The binder covers a face of β-strands and adjoining loops on a YybH family protein from an unclassified Paraflavitalea, where a hydrophobic patch is bordered by polar and charged side chains. All structures and binding effects described here are computed predictions and, however reasonable they look, none has been measured.

Target sequence: MLDTKKLEQAFGQGARSRKAEAAHRGFAGAVAALETFYYAFNNRDIDAMHDVWDEVDQIQLNNPVGGIIRGREEVMALYTRIFYGHARVWVELSDIFYYASEEMVVFAGTEHGAFTREGITIPLKIRTTRLFTYRDHHPHQWVQVHHHGSIDDADVLQRYQAAVL

Starting minibinder, 67 residues: MRMSKEDMKEILQALFAELRSGNLTPEERRDLANVLRFVLRQFARRFGDDDDGDAEYFRELFDSFRM

Predicted complex (target, then binder):
């Protein structure tokens, strides 16, 4: 059996922006970038979300509601729709395993949360993978380059699609 | 995406080790394979013209998992 690669922390509605720490090389910086993503998402902070994703066109988001989105403009358009749309969404990542090198970390875990639209709240459970790289040019920081999410419950998937699209 | 070739090789090896381990559910294997497919695409884009055989090695390794 390989060494355990588990992160004991969970990142949800209490996540804080750790952008300054995300500038540091090493695993702790990657964890700071991960937490900053959940800060940005759960606080609907579009400017922080801009900063968490890499600036290159090669970024990719495999959307849990379906489809593959490539490029910074398209990824940010998705978050703009979610943050300013009709549903309120929050998520917490936990049960986190990771695969790390000096300049790249893959985090894999489960997002639990909920979305609310028109007074109705539906729980979310999303198998979630996020890939961060350390940007090798100024400003040096850990940034997300890839996300894959999967919702197994077909009823939840359909309801979430209707709420955020 | 500016990480070194050696860094990408290390992450590829770790992901392949996890697939080999048998510790994942079928759904988790599919999730991991999607991440691996993304990394392999970036590796081939950046280093596919190197004449050390690395891109072909990792592509052949991925194909061997029958996913």
């Amino acid at each position: 059996m390989l060494d355990t690669k588990k992160l004991e922390q969970a990142f949800g509605q209490g996540a804080r922006s750790r952008k300054a720490e995300a500038a540091h090389r090493g695993f702790a910086g990657a964890v700071a970038a991960l937490e900053t993503f959940y800060y940005a998402f759960n606080n609907r902070d579009i400017d922080a979300m801009h900063d968490v994703w890499d600036e290159v066109d090669q970024i990719q988001l495999n959307n849990p509601v379906g489809g593959i989105i490539r490029g910074r403009e398209e990824v940010m358009a998705l978050y703009t729709r979610i943050f300013y749309g009709h549903a309120r969404v929050w998520v917490e990542l936990s049960d986190i395993f990771y695969y790390a090198s000096e300049e790249m970390v893959v985090f894999a875990g489960t997002e639990h949360g909920a979305f609310t639209r028109e007074g109705i709240t539906i729980p979310l459970k999303i198998r979630t993978t996020r890939l961060f790289t350390y940007r090798d040019h100024h400003p040096h920081q850990w940034v997300q380059v890839h996300h894959h999410g999967s919702i197994d419950d077909a009823d939840v998937l359909q309801r979430y699609q209707a709420a955020v699209l | 995406m500016r990480m070194s070739k050696e860094d990408m090789k290390e992450i590829l090896q770790a992901l392949f080790a996890e697939l080999r381990s048998g510790n994942l559910t079928p759904e988790e294997r599919r999730d991991l394979a999607n991440v691996l497919r993304f990394v392999l695409r970036q590796f081939a884009r950046r280093f596919g013209d190197d004449d050390d055989g690395d891109a072909e090695y990792f592509r052949e390794l991925f194909d061997s998992f029958r996913m």

The binder's first helix lies along target Tyr99 to Val106, and its second crosses the strands bearing target Gln60, Arg127, Leu131 and His148. Each variant is made from, and compared with, the best design so far, called the parent.

The mutation p.Ala14Gly, in the first helix, is predicted to impair binding severely. Binder Ala14 only grazes target Tyr99, yet the variant has no reliable docked structure. So slight a contact explains little, though glycine may make the helix less stable.

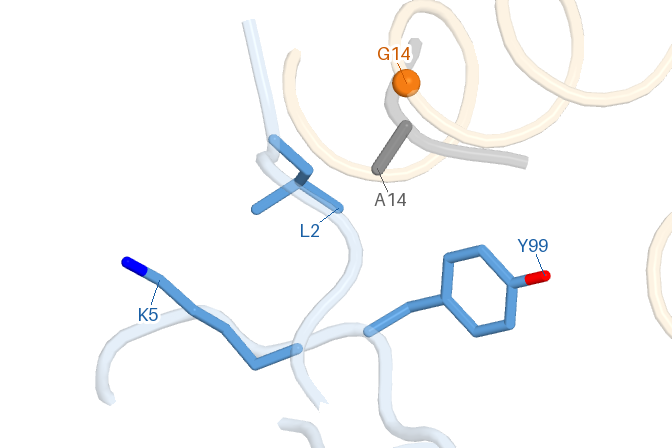
Binder p.Ala14Gly near target Leu2, Lys5 and Tyr99, with the old side chain gray, the new orange and target residues blue. In every panel, a dashed line is a polar contact in that particular model; only those that persist from model to model count as bonds in the text.

With p.Glu10Arg and p.Ala14Gly together, predicted affinity is much lower. In the parent, binder Glu10 rests against target Ser101, but this variant cannot be placed with confidence. The glycine alone could account for the loss.

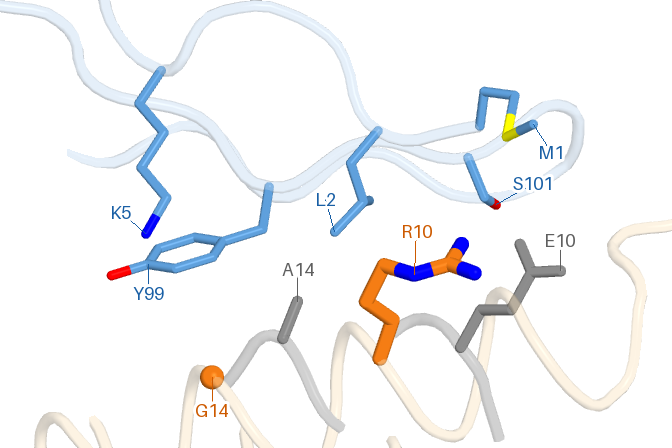
Binder p.Glu10Arg and p.Ala14Gly near target Leu2, Tyr99 and Ser101.

Combining p.Asp7Arg, p.Glu27Gln and p.Leu32Ile is predicted to be very harmful, and no trustworthy complex emerges. In the parent, binder Asp7 hydrogen-bonds to target Ser101 and the backbone of Glu102 to Met104, while binder Glu27 and Leu32 meet target Arg127 and Tyr99, respectively. Arginine probably cannot replace aspartate as a hydrogen-bond acceptor, but its effect is not isolated.

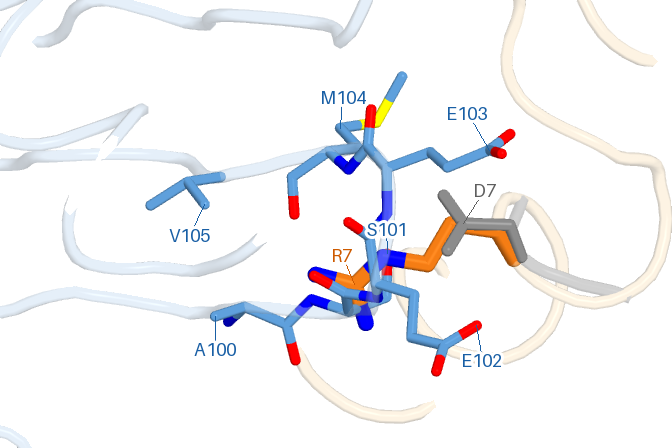
Binder p.Asp7Arg, overlaid on the parent's pose, beside target Ser101 to Met104.

The pair p.Glu27Asp and p.Asn34Thr, in the second helix, is predicted to improve binding. Binder Glu27 hydrogen-bonds to target Arg127 through its backbone, whereas the shorter Asp27 forms a salt bridge with it, despite lying near target Asp152. Binder Thr34 sits against target His148, as the asparagine does. Either mutation could be responsible, and both are carried forward.

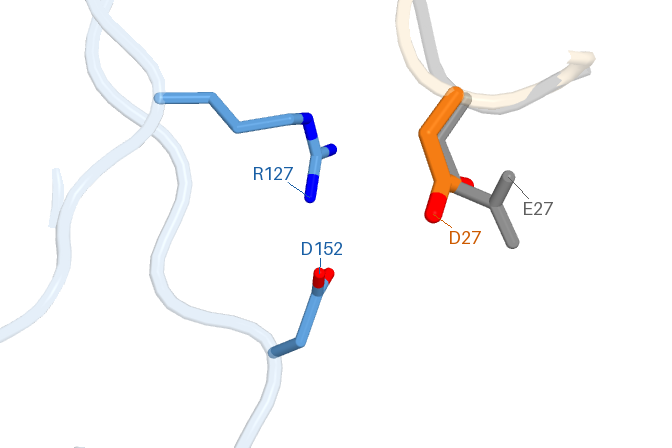
Binder p.Glu27Asp with target Arg127 and Asp152.

Predicted affinity is higher with p.Arg2Asp, in the binder's N-terminal loop. Arg2 hardly reaches target Tyr134, while Asp2 hydrogen-bonds to the backbone of target Asp136, which may anchor the loop. Although binder Arg41 loses its hydrogen bond to target Gln60, this variant becomes the parent.

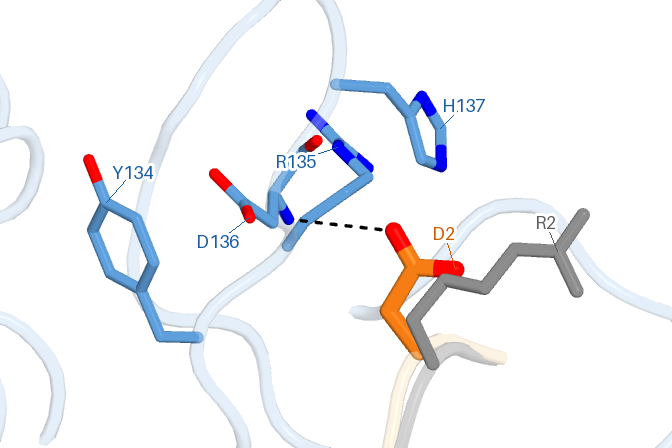
Binder p.Arg2Asp beside target Tyr134 to His137.

The second-helix mutation p.Arg41Trp leaves predicted binding essentially unchanged. It removes a positive charge close to target Arg70, but the tryptophan only brushes target Gln58 and Gln60, perhaps burying too little surface to help. The parent keeps Arg41.

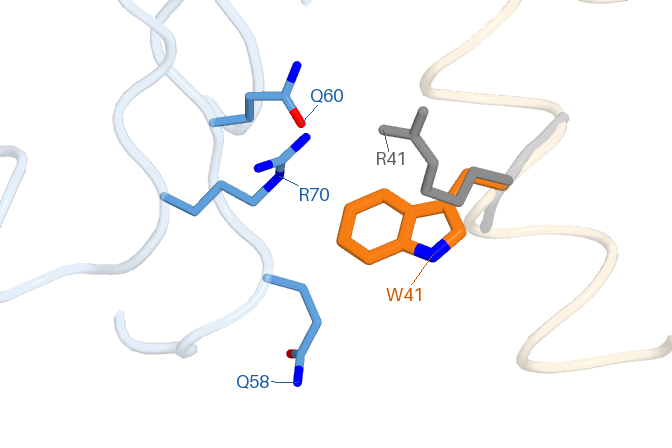
Binder p.Arg41Trp with target Gln58, Gln60 and Arg70.

Together, p.Ile11Val and p.Glu18Tyr are predicted to impair binding greatly. In the parent's first helix, Ile11 nestles against target Ala100, Ser101 and Met104, and Glu18 lies on target Tyr99. The variant has no dependable pose. Valine may leave a gap, or tyrosine may fit poorly, and the two effects cannot be separated.

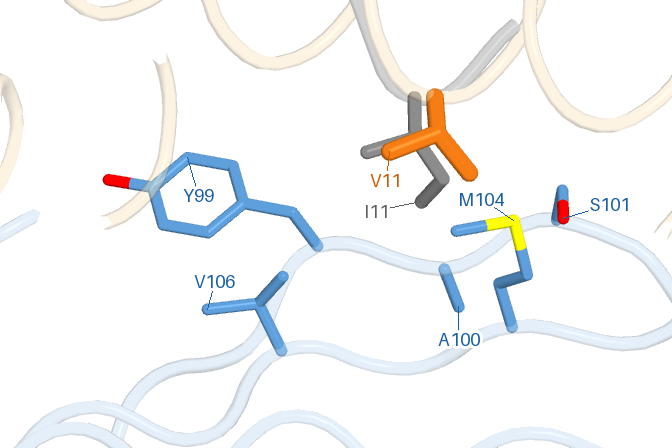
Binder p.Ile11Val, overlaid on the parent's pose, near target Ala100, Ser101 and Met104.

On its own, p.Thr34Ser is predicted to be harmless, with no clear gain. Binder Ser34 keeps the packing on target His148 and adds hydrogen bonds to it and to target Asn62. These may merely offset serine's lost bonds to water, and the mutation is not kept.

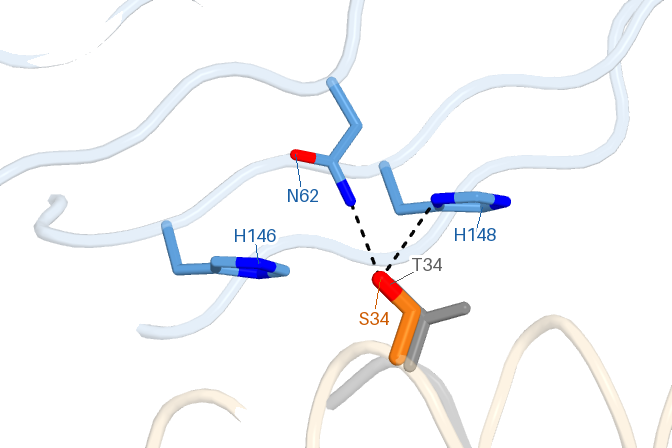
Binder p.Thr34Ser with target Asn62, His146 and His148.

For p.Ile11Phe, predicted binding is sharply reduced. Binder Ile11 fits against target Ala100, Ser101 and Met104, whereas the phenylalanine variant finds no convincing placement. The larger ring may be hard to accommodate in this parent, though there are no new contacts to confirm that.

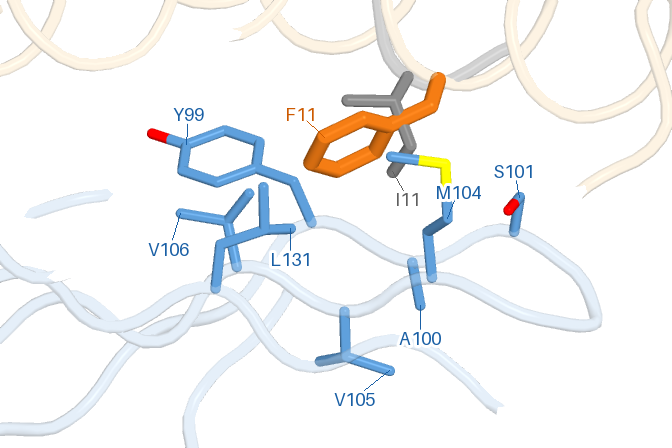
Binder p.Ile11Phe, overlaid on the parent's pose, among target Tyr99, Met104, Val106 and Leu131.

The variant carrying p.Glu18Trp has much lower predicted affinity. Binder Glu18 touches only target Tyr99, while Trp18 also reaches target Leu2, Thr4, Phe97, Tyr98 and Val106. Meanwhile, binder Met1 shifts from target Val56, Gln58 and Val145 to Met104 and Thr133. The contacts do not explain the loss, a reminder that broader packing need not mean a better design.

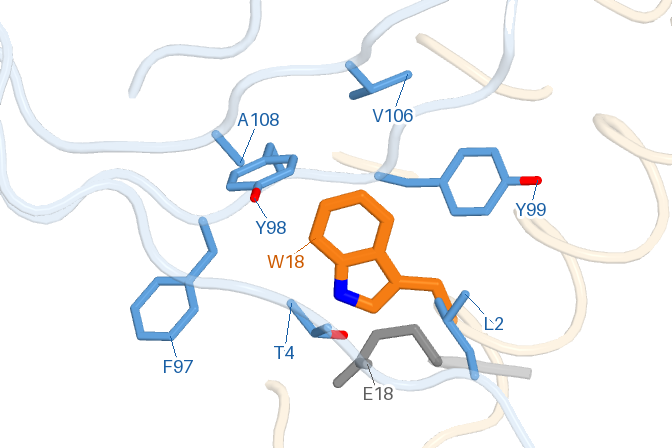
Binder p.Glu18Trp with target Leu2, Thr4, Phe97, Tyr98 and Tyr99.

Predicted binding stays about the same with p.Thr34Ser and p.Phe38Trp. Binder Trp38 retains the phenylalanine's packing on target Gln60, Leu131, Val145 and His146 and adds a hydrogen bond to the backbone of target Gln58. Binder Ser34 bonds to target His148. The site seems to accept a larger ring without rewarding it, and the parent stands.

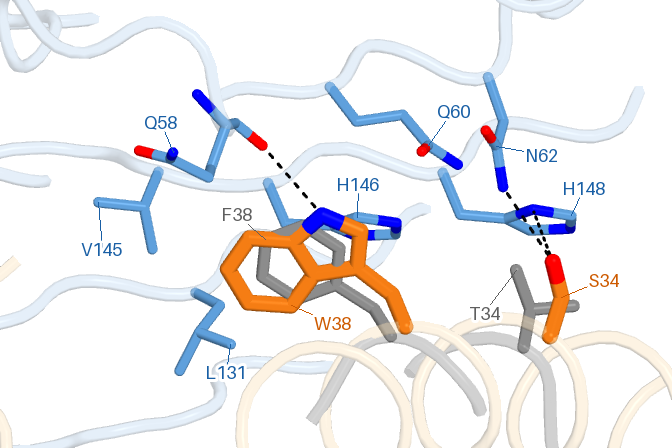
Binder p.Phe38Trp and p.Thr34Ser with target Gln58, Gln60, Leu131 and His148.

Introducing p.Glu18Phe is predicted to be very harmful. The parent's Glu18 lies against target Tyr99, but with phenylalanine no credible complex forms. As with tryptophan, a ring seems a poor substitute, possibly because this position suits a flexible, charged side chain.

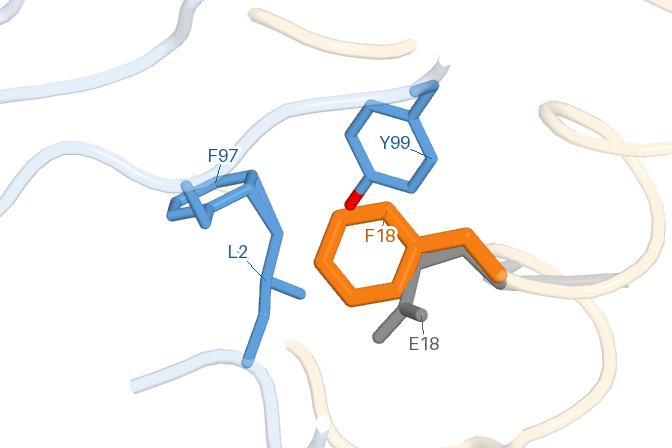
Binder p.Glu18Phe, overlaid on the parent's pose, near target Leu2, Phe97 and Tyr99.

The combination of p.Met3Val, p.Ile11Phe and p.Asp27Glu is predicted to be helpful, and it becomes the parent. Binder Phe11 keeps the isoleucine's contacts with target Ala100 and Met104, leaves Ser101, and extends to Tyr99, Val105, Val106 and Leu131. Binder Val3 adds target Glu103 to the methionine's partners, Met104 and Thr133. The restored Glu27 still holds target Arg127, without the close approach to Asp152. Elsewhere, binder Ser4 gains a backbone hydrogen bond to target Glu103, and binder Arg41 regains its bond to target Gln60.

Since p.Ile11Phe alone is predicted to be very harmful in the same parent, its companions evidently matter. The smaller Val3 may let the ring settle, but no variant tests that directly.

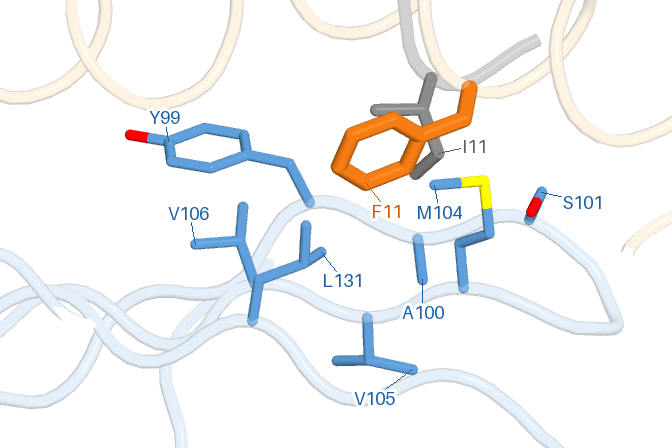
Binder p.Ile11Phe among target Tyr99, Ala100, Met104, Val105, Val106 and Leu131.

With p.Asp7Glu, p.Asp31Asn and p.Phe38Tyr, predicted affinity is lower. Binder Glu7 preserves the hydrogen bonds to the target's Ser101 loop, and binder Tyr38 adds bonds to the backbone of target Gln58 and Val145. Binder Asn31, however, trades a salt bridge with target Arg127 for hydrogen bonds, and binder Asp2 and Ser4 lose their bonds to the target. The missing charge is a plausible cause, though it is not isolated.

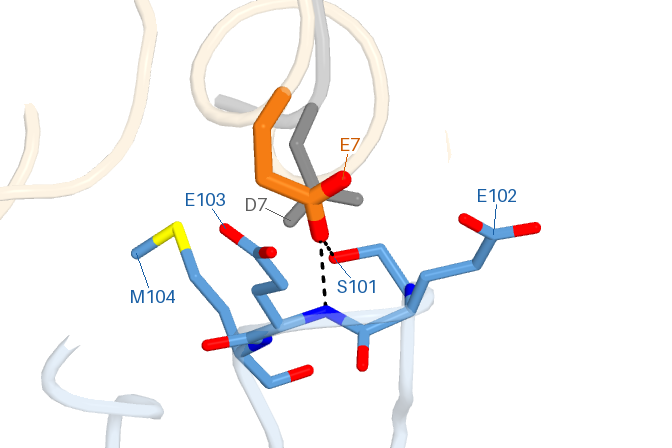
Binder p.Asp7Glu beside target Ser101, Glu102, Glu103 and Met104.

The mutation p.Glu18Val is predicted to impair binding severely. It replaces the glutamate resting on target Tyr99 and leaves the binder's placement uncertain. Valine is a poor helix former, but the similar results with aromatic residues suggest that losing glutamate is the shared problem.

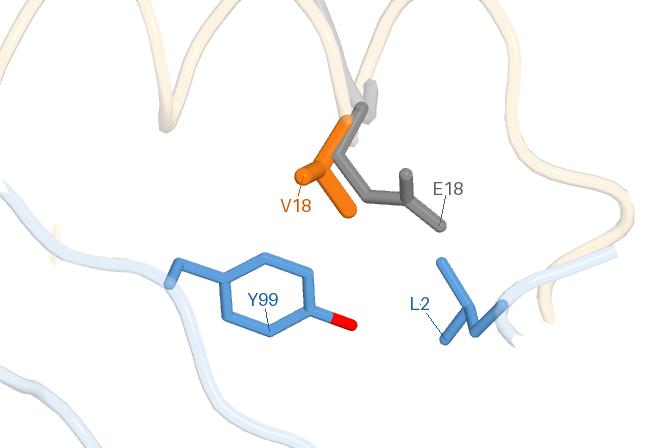
Binder p.Glu18Val, overlaid on the parent's pose, near target Leu2 and Tyr99.

Pairing p.Ala14Gly with p.Glu28His leaves predicted binding about level. Binder Glu28 has no lasting target contact, whereas His28 hydrogen-bonds to target Tyr99. Binder position 14 stays marginal, skimming target Met1 and Leu2 instead of Ala100. The new bond may compensate for glycine, or this parent may tolerate it better than the starting design does. Neither mutation is kept.

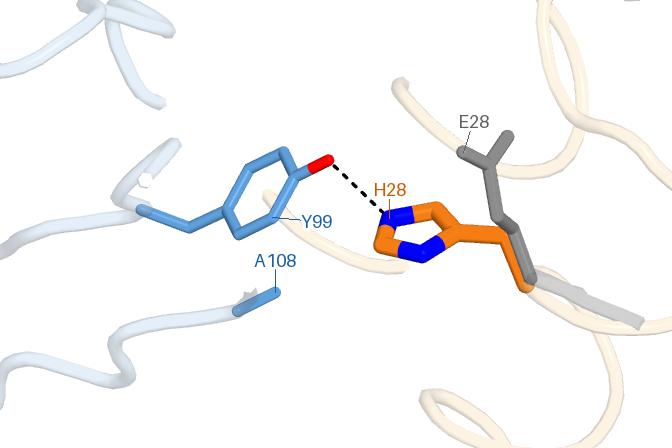
Binder p.Glu28His with target Tyr99 and Ala108.

Predicted binding is reduced by p.Asp2His, p.Phe11Tyr and p.Leu32Phe together. Binder His2 loses the aspartate's hydrogen bond to target Asp136. Binder Tyr11 bonds to the backbone of target Tyr99 and Val106 but gives up packing on Val105 and Val106, while binder Phe32 meets target Tyr99 as leucine does. A looser N-terminal loop or the cost of burying a hydroxyl could be responsible.

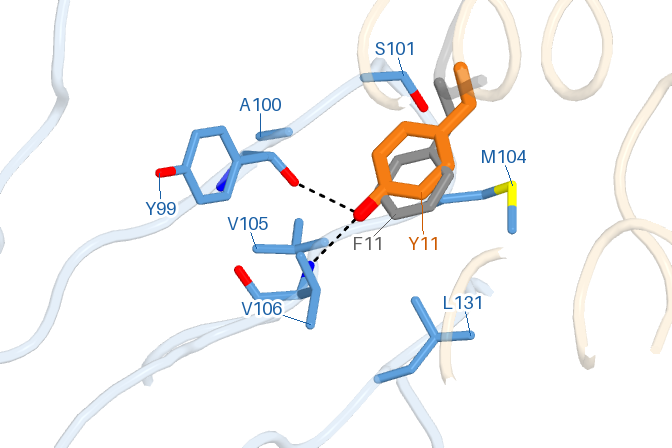
Binder p.Phe11Tyr among target Tyr99, Met104, Val106 and Leu131.

The pair p.Glu10Arg and p.Thr34Ser is predicted to be harmless but brings no advantage. Binder Arg10 makes only glancing contact with target Ser101 and Glu102, where Glu10 leans on Ser101. Binder Ser34 again adds hydrogen bonds to target Asn62 and His148. Both positions appear to allow some variation, and the parent is retained.

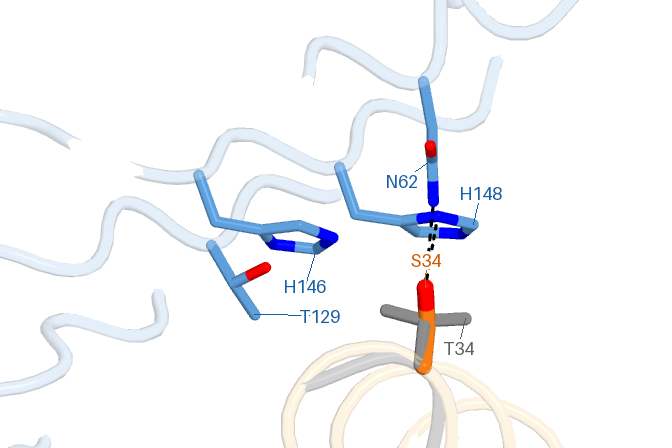
Binder p.Thr34Ser with target Asn62, Thr129, His146 and His148.

The best design overall carries p.Arg2Asp, p.Met3Val, p.Ile11Phe and p.Asn34Thr, with position 27 back at glutamate. Its interface is modelled with confidence, and its predicted binding is greatly improved over the start.

Final sequence: MDVSKEDMKEFLQALFAELRSGNLTPEERRDLATVLRFVLRQFARRFGDDDDGDAEYFRELFDSFRM

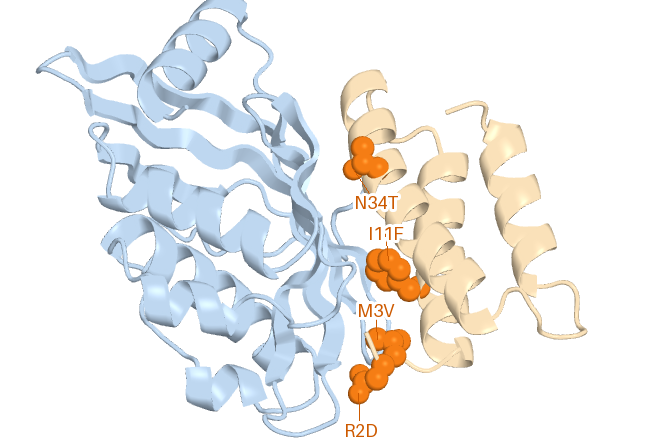
The whole final complex, with the target pale blue, the binder pale orange and side chains that differ from the start as orange spheres.

On this target, the predictions favor a hydrophobic center held by polar anchors. Binder Phe11 covers the patch around target Met104, Val106 and Leu131, but is favored only alongside Val3 and Glu27, so these are best carried together. Binder position 38 suits an aromatic ring, phenylalanine or tryptophan, against target Gln60, Leu131, Val145 and His146. Binder Leu15 and Leu32 pack against target Tyr99, and binder Val35 against target Val106 and Thr129.

Around that center, the favored binder residues are acidic: Asp2 at the backbone of target Asp136, Asp7 at the target's Ser101 loop, and Glu27 and Asp31 at target Arg127, although the evidence for positions 7, 27 and 31 comes only from combined mutations. A small hydroxyl side chain, threonine or serine, suits binder position 34 beside target His148. The predictions argue most consistently against replacing binder Glu18 with an aromatic residue or valine, and glycine at binder position 14 is risky. Extra hydrogen bonds or broader packing do not by themselves ensure higher predicted affinity, so each mutation needs judging in the parent that will carry it.